# Tuning a minibinder against a bacterial DUF721 protein

A glutamine stands out from one of the target's helices and meets a short loop of the binder, which both hydrogen-bonds to it and rests against it. Beyond it lies a helical surface that mixes hydrophobic side chains with charged ones. The target is a bacterial DUF721 domain-containing protein, and its partner is a 77-residue minibinder with three helices.

The target sequence: MEKIDKKLFEKRLRKMGIKRQVDSALVCQEFNAAVKNVLGSDGARNIEAVSFNKGTLKVKTASSIWGQELFLKKEKLLANIEEVKDLKLSY

The starting binder: SSEYAARFAALTIPARRMVIRDTRNEVRELQDYLRREREEGEEDPEFRNDILGYIRYLHEILDLLYYFLRRKIAEEQ

Co-folded model of the target and the binder:
């Protein structure tokens, strides 16, 4: 790990607290709800948001088949989640 | 801040677990930084104390997050 920038660390202390963690969890929650709405309970059991950071949503899937379904439905799933700029599989 | 307490309260149980996981991960990353800095001999005592203080703050936050998670679980039973 590279050295932590002292000025960035102090800015983080004063402004953020757990803001980053809460914001990430909110995006993940919205995505998981979209999976259930678009792909039903089967989708919800097999596709799950893991984390969100700086526009990138990481998603885990139960199988490569569900990874393909995720990709095919990507635009529909993200239609109302404008914060997400990129979607990546988490292994 | 009270605004993030309200936002946490709106989270589902799985989302609350994500906040806790990510907060614990931040503590771990800070502890790893301090360990690596000591091993490399590049220590700034004032910055090290600031990081240790922030770790203590995050542990206090984690206690509150666990408390609210357990309450939410009990409410849904």
């Amino acid at each position: 790990m590279e050295k932590i920038d002292k000025k960035l660390f102090e800015k983080r202390l004063r402004k953020m607290g757990i803001k980053r963690q809460v914001d990430s969890a909110l995006v993940c929650q919205e995505f998981n709800a979209a999976v259930k709405n678009v792909l039903g309970s089967d989708g919800a059991r097999n596709i799950e948001a893991v984390s969100f950071n700086k526009g990138t949503l990481k998603v885990k899937t139960a199988s490569s088949i569900w990874g393909q379904e995720l990709f095919l439905k990507k635009e529909k799933l993200l239609a109302n989640i404008e914060e997400v700029k990129d979607l990546k599989l988490s292994y | 801040s009270s605004e993030y307490a309200a936002r946490f309260a709106a989270l589902t149980i799985p989302a609350r677990r994500m906040v806790i996981r990510d907060t614990r991960n931040e503590v771990r990353e800070l502890q790893d930084y301090l360990r690596r800095e000591r091993e490399e001999g590049e220590e700034d005592p004032e910055f090290r104390n600031d990081i240790l203080g922030y770790i203590r703050y995050l542990h206090e936050i984690l206690d509150l997050l666990y408390y609210f998670l357990r309450r939410k679980i009990a409410e849904e039973q």

Every structure and outcome here comes from computation, with nothing measured at the bench. Each candidate is made from the template, meaning the best design so far, and is compared with it. All mutations are in the binder.

## Y33W

In the binder's second helix, Tyr33 leans on the target's Ile4. What is the likely effect of a tryptophan here?

Probably no real change in predicted binding. Trp33 finds no lasting partner on the target, which suggests that the Ile4 contact contributes little. The starting design remains the template.

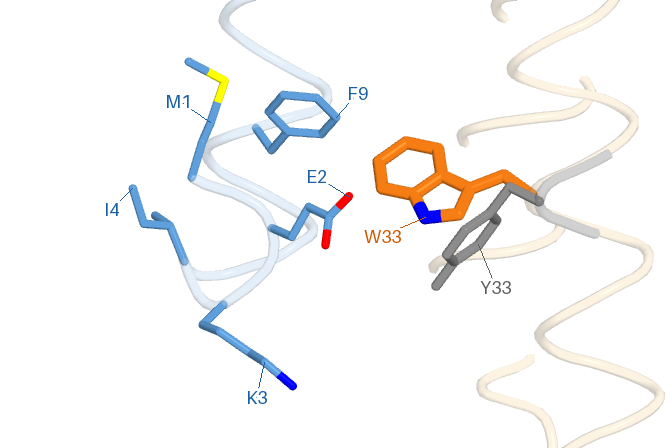
Y33W near target Ile4 and Phe9, with the old side chain in gray, the new one in orange and target residues in blue. Only one of the repeated predictions is pictured each time, with dashes for its possible hydrogen bonds; the text counts only contacts that most of the models share.

## R7E, V19E and Y57F

The binder's Arg7 forms a salt bridge with target Asp23, its Val19 sits against target Gln21 and Val22, and its Tyr57 grazes target Gly17. Do two glutamates and a phenylalanine disrupt the association?

Yes, predicted association suffers badly, and the binder can no longer be placed with confidence. Glu7 might repel Asp23, and Glu19 might push a charge into a hydrophobic contact, but the three effects cannot be separated.

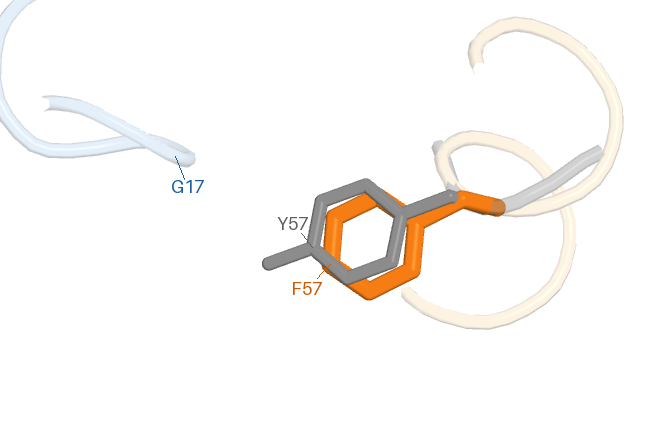
Y57F beside target Gly17, with the candidate superimposed on the template's pose.

## R21M

From the second helix, the binder's Arg21 hydrogen-bonds to the backbone of target Val50, in a strand. Does methionine undermine what the template does well?

Yes, and the predicted loss is large. Met21 has no stable contact with the target. Methionine is long and flexible but cannot donate a side-chain hydrogen bond, so the likely cause is the missing link to the strand.

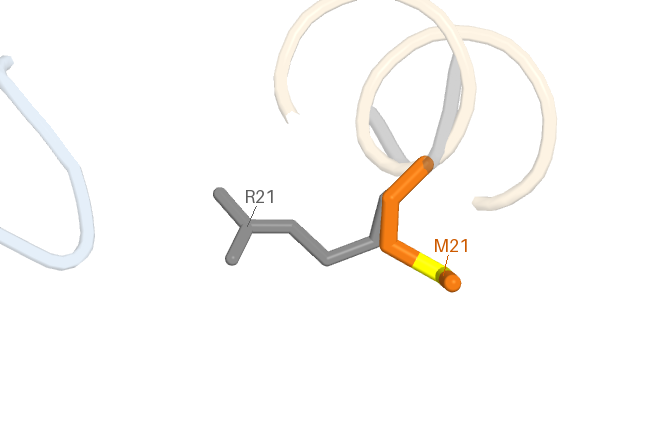
R21M, with the template overlaid on the new pose and no target residue near enough to draw.

## D22N

Next door, the binder's Asp22 lies against target Gln21. With its neutral counterpart, asparagine, is binding increased, decreased or unchanged?

Sharply decreased, in the prediction, and no reliable binding arrangement emerges. The two side chains are nearly the same size, so the carboxylate's charge or hydrogen-bonding pattern may matter, though the Gln21 contact alone doesn't explain such a drop.

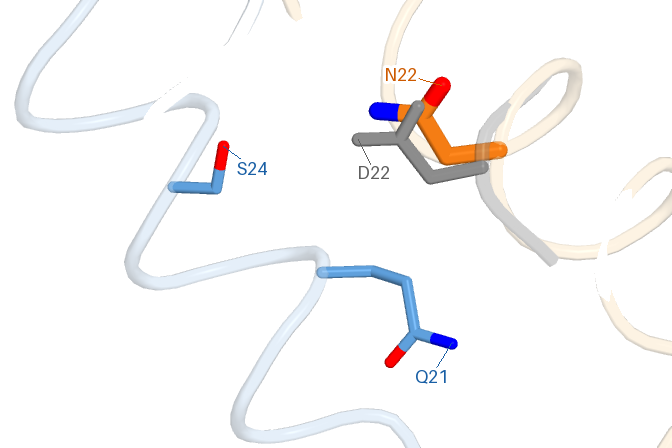
D22N with target Gln21 and Ser24.

## Y4E, L11I and L65E

The binder's Tyr4 hydrogen-bonds to target Lys19 and rests on both Lys19 and Val22. Its Leu11 and Leu65 cover target Leu26 and Ile18, respectively. What is likely to happen when all three change?

A loss in predicted binding. Glu4 drops out of contact, Ile11 only brushes target Leu26 and Gln29, and Glu65 stays on Ile18. Binder Ala15 gains contact with target Ala25, but binder Arg7 loses its salt bridge. Putting charges against hydrophobic surface is a plausible cost, though no single mutation can be blamed.

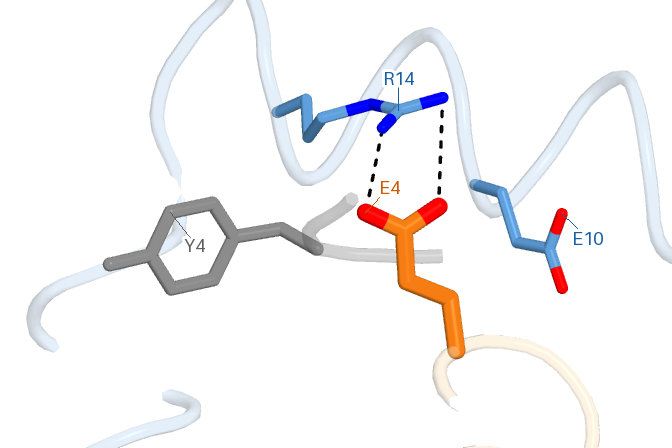
Y4E with target Glu10 and Arg14, the template overlaid on the new pose.

## I61M

In the third helix, the binder's Ile61 touches target Ile18. Does methionine disrupt the association?

No, modelled association is essentially unaffected. Met61 also touches Ile18, so one hydrophobic side chain seems to stand in for the other. The template keeps isoleucine.

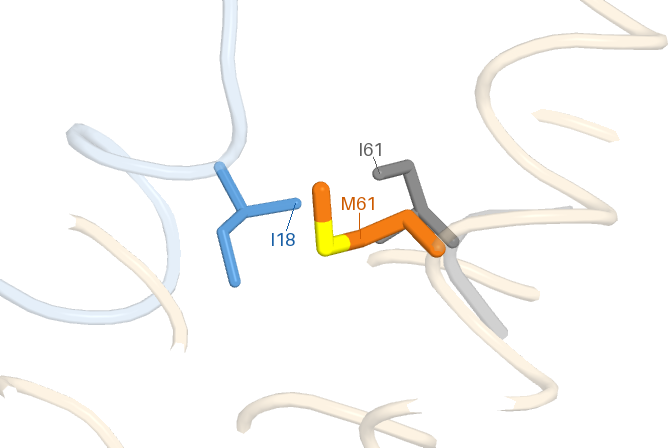
I61M against target Ile18.

## T12N

The binder's loop residue Thr12 nestles against target Gln29, the glutamine we began with, using both backbone and side-chain hydrogen bonding. Does asparagine undermine this arrangement?

No, it is predicted to build on it, and T12N enters the template. Asn12 makes the same kinds of contact with Gln29. Its amide may fit better or favor the loop's shape, but the contacts themselves don't explain the gain.

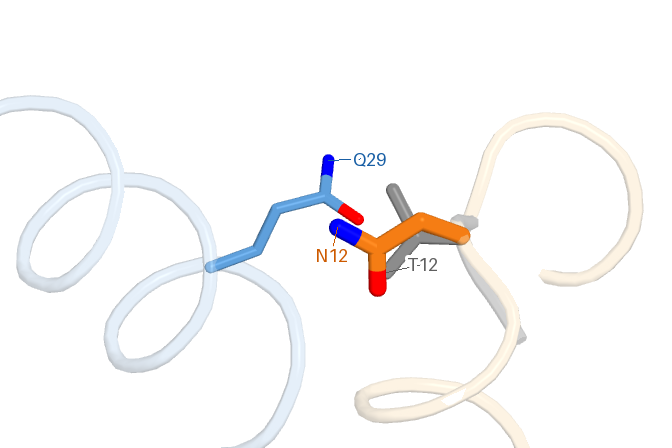
T12N at target Gln29.

## A10L

At the end of the first helix, the binder's Ala10 just reaches target Gln29. Does leucine raise binding, lower it or leave it unchanged?

Computed binding is about unchanged, so alanine stays. Leu10 makes a backbone hydrogen bond to Gln29, but neither that bond nor the extra bulk brings a clear benefit.

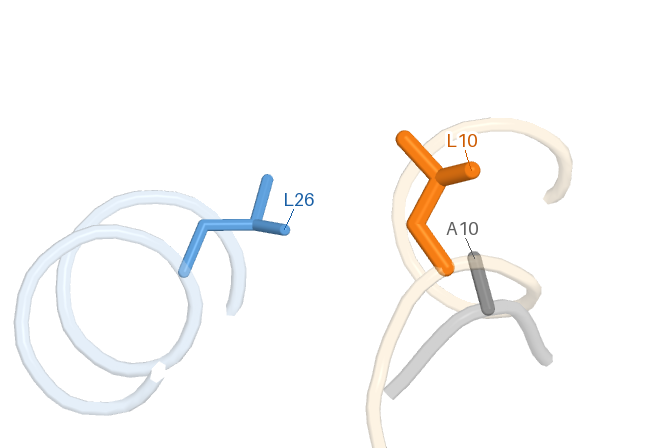
A10L near target Leu26.

## E26S

The binder's Glu26, in the second helix, forms a salt bridge with target Arg20 and a hydrogen bond with target Gln21. What should we expect from serine?

Likely no real change in predicted binding. Ser26 hydrogen-bonds to both residues, which may make up for the lost charge pairing. The template retains glutamate.

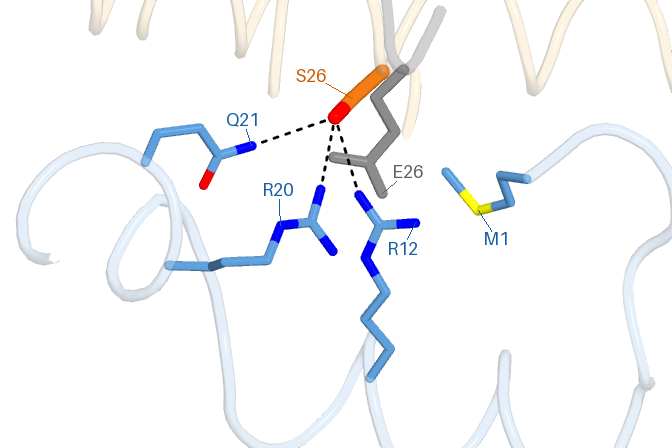
E26S with nearby target residues, including Arg20 and Gln21.

## E42D, Y54I and I61W

The binder's Glu42 sits in a loop without a regular target partner. In its third helix, Tyr54 lies on target Phe9 and Leu13, and Ile61 on target Ile18. Do these three mutations disrupt the association?

No, they are predicted to promote it, and all three join the template. The binder shifts, with Ile54 settling against target Glu10, Leu13 and Arg14, and Trp61 against Ile18. Binder Asp50 gains a salt bridge to target Lys7 and contact with Glu10, while binder Tyr33 leaves target Ile4. Less bulk at 54 and more at 61 may seat the helix better, but the credit belongs to the set.

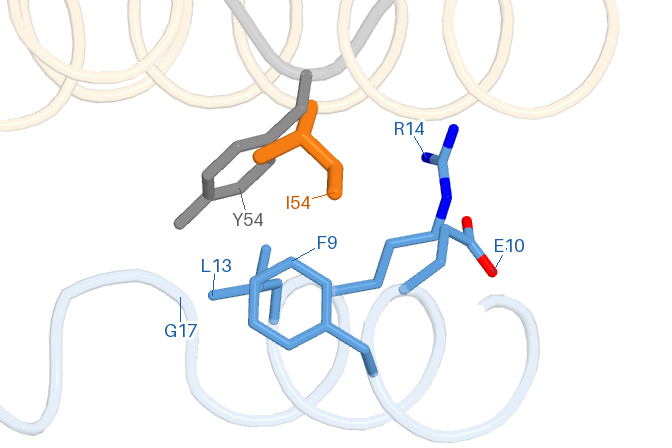
Y54I among target Phe9, Glu10, Leu13, Arg14 and Gly17.

## E43D

The binder's Glu43 is another loop residue with no persistent target contact. Does shortening it to aspartate undermine the template?

No, the candidate keeps pace in the prediction, though it is not adopted. Asp43 has the same charge and also stays clear of the target, which probably explains the tie.

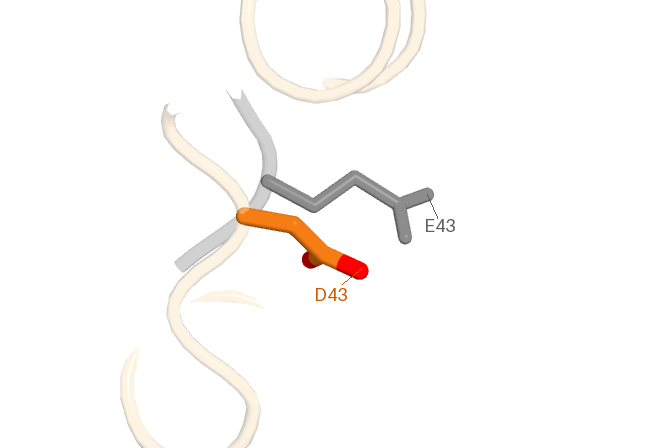
E43D, with no target residue close enough to show.

## Y4F

In the current template, Tyr4 of the first helix rests on target Lys19 and Val22. Without its hydroxyl, is binding increased, decreased or unchanged?

Predicted binding is increased, and Y4F is carried forward. Phe4 lies against target Ile18 and Val22, a hydrophobic pair that plausibly suits a plain aromatic ring. Nearby, binder Ala10 gains a backbone hydrogen bond to target Gln29, and binder Ala15 meets target Ala25.

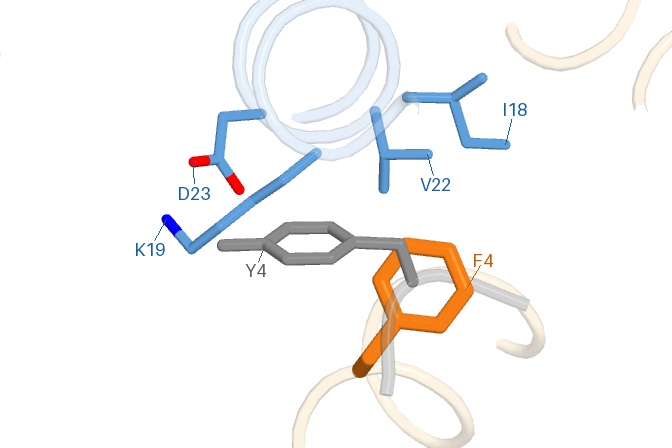
Y4F with target Ile18, Lys19, Val22 and Asp23.

## N12Q

The binder's Asn12 touches target Gln29 and hydrogen-bonds to it. What is the likely effect of glutamine, one carbon longer?

Likely little change in modelled binding, so Asn12 stays. Gln12 keeps the close contact and the backbone hydrogen bond but loses the side-chain one, suggesting that this bond is dispensable.

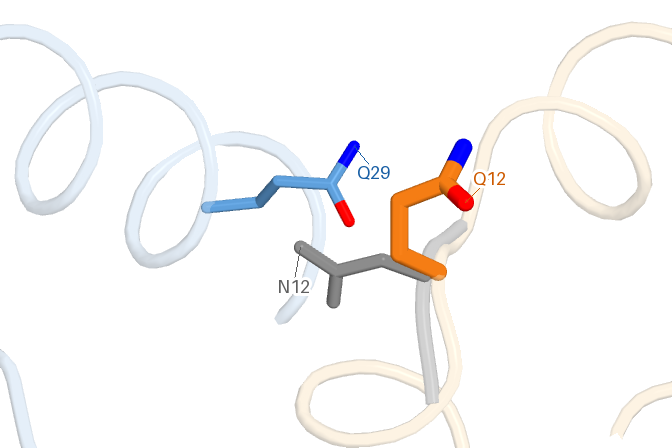
N12Q beside target Gln29.

## F8Q, E37D and D44E

The binder's Phe8 skims target Val22. Its Glu37 forms a salt bridge with target Lys6, which its Asp44 only just reaches. Does changing all three disrupt the association?

Yes, association is predicted to weaken. Gln8 lightly touches target Ile18 and Val22, while Asp37 and Glu44 lose touch with the target. Binder Glu43 takes over the Lys6 bridge and binder Phe4 picks up target Lys19, but binder Ile54 leaves target Arg14. The shorter acid at 37 or the missing ring at 8 could contribute, though neither is tested alone.

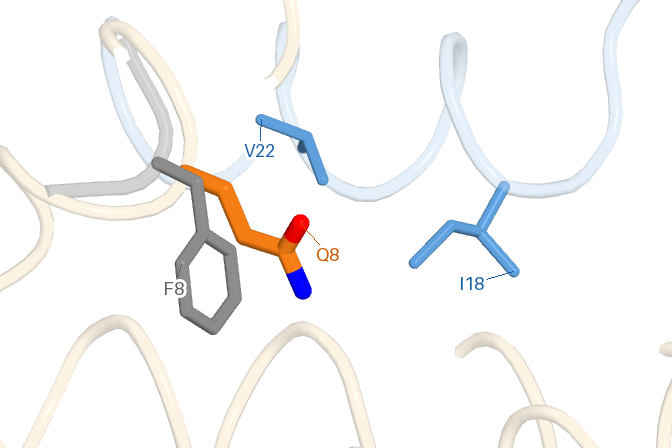
F8Q near target Ile18 and Val22.

## L11M

The binder's loop residue Leu11 now fits against target Ala25 and Leu26. Does methionine undermine that fit?

Yes, predicted binding falls. Met11 keeps Leu26 but gives up Ala25. Leucine's branched tip probably fills this spot better than a slender, flexible chain does.

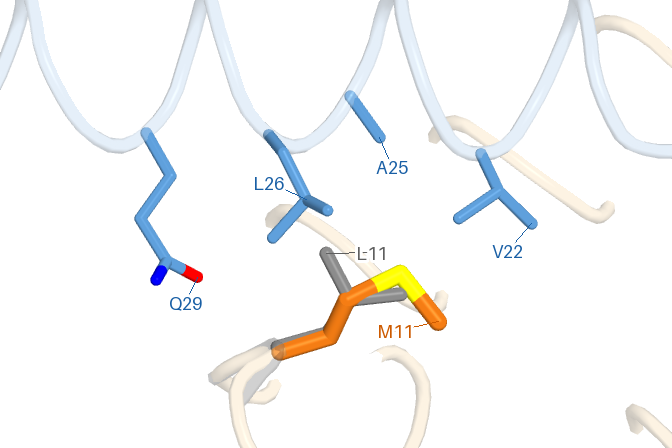
L11M among target Val22, Ala25, Leu26 and Gln29.

## R21S

The binder's Arg21 still hydrogen-bonds to the backbone of target Val50. Does serine make binding stronger, weaker or no different?

Weaker, by prediction. Ser21 makes no lasting target contact. It is polar but presumably too short, so together with the methionine result it points to a need for both reach and a hydrogen-bond donor.

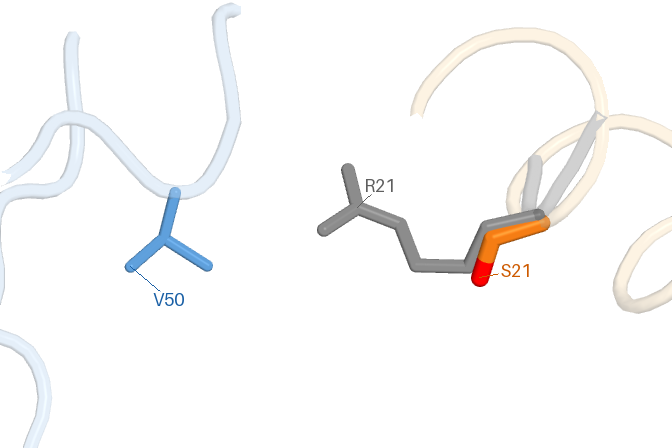
R21S with target Val50.

## F8K, D22R and E46W

The binder's Phe8 grazes target Val22, its Asp22 touches target Gln21, and its Glu46 lies along target Lys7 in a salt bridge. What is the likely effect of these three mutations?

A large loss in predicted binding. Lys8 rests on Val22 and Arg22 on Gln21, while Trp46 only brushes target Lys6. Binder Phe4 gains target Lys19, but the binder's Arg21 loses its hydrogen bond, and its Glu37 and Asp50 lose their salt bridges. Each mutation makes the binder more positive, which probably suits this lysine- and arginine-rich surface poorly.

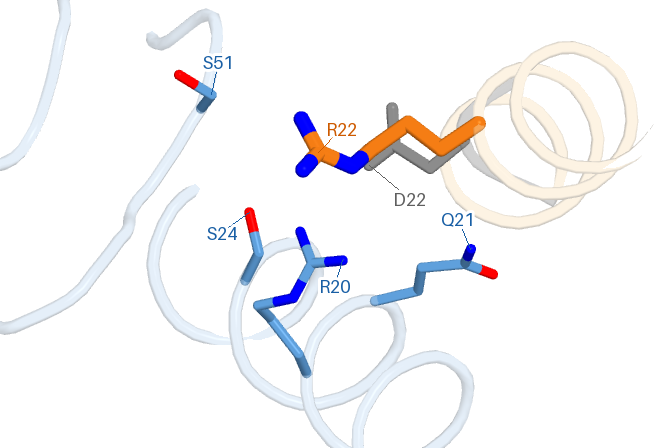
D22R with target Arg20, Gln21, Ser24 and Ser51.

## N12R, V19I and D42G

The binder's Asn12 bonds to target Gln29, its Val19 sits on target Gln21 and Val22, and its Asp42 is in glancing contact with target Lys6. Does this trio of mutations disrupt the association?

Yes, the predicted disruption is severe. Arg12 stays on Gln29 without the side-chain hydrogen bond, Ile19 adds target Ala25, and Gly42 has no steady partner. New contacts link binder Thr23, Glu46 and Tyr57 to target Gln21, Lys6 and Arg14, respectively. However, binder Asp22 and Glu26 both let go of Gln21, and Glu26 loses target Arg20. Extra bulk at 19 may displace the second helix, though the other mutations could also be responsible.

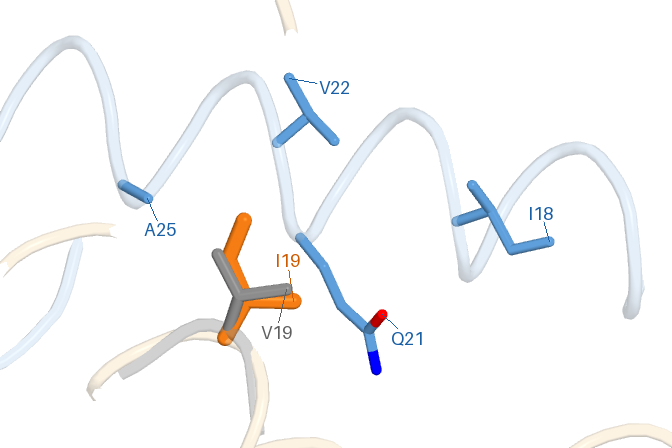
V19I among target Ile18, Gln21, Val22 and Ala25.

## The final design

The best design is the Y4F candidate, which also carries T12N, E42D, Y54I and I61W. It is predicted to bind far better than the starting design, and its interface is modelled with confidence.

Its sequence: SSEFAARFAALNIPARRMVIRDTRNEVRELQDYLRREREEGDEDPEFRNDILGIIRYLHEWLDLLYYFLRRKIAEEQ

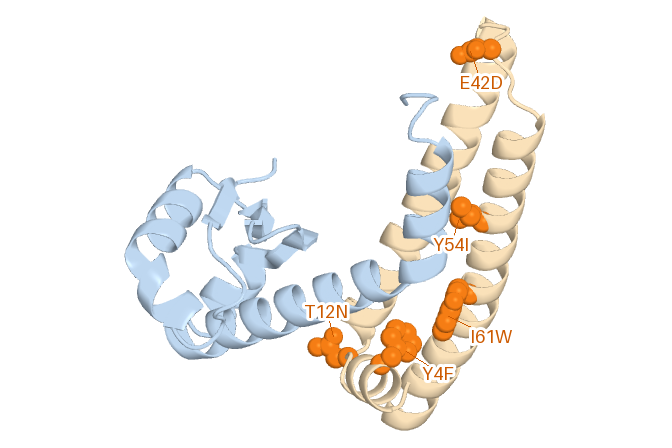
The final complex, with the target in pale blue, the binder in pale orange and the mutated side chains as orange spheres.

## What this target wants

The predictions favor hydrophobic cover for the target's Ile18, Val22, Ala25 and Leu26. On the binder, that means phenylalanine over tyrosine at 4 and leucine over methionine at 11, with Val19 and Leu65 retained. Ile54 and Trp61 are favored as part of a set with Asp42. Facing target Gln29, binder position 12 does better with asparagine than threonine, and glutamine serves about as well as asparagine.

Among polar positions, the predictions most clearly favor keeping the binder's Arg21, a long donor that reaches the backbone of target Val50, and its Asp22 beside target Gln21. The best model also pairs binder Arg7 with target Asp23, and binder acids at 37, 46 and 50 with target Lys6 and Lys7, though none of these is tested alone. Binder positions 10, 26, 33 and 43 tolerate the substitutions tried.

The changes to avoid, as far as the predictions go, are replacing Arg21 and neutralizing Asp22. The combined mutations also caution against putting charges on the hydrophobic patch or removing acids that face the target's lysines.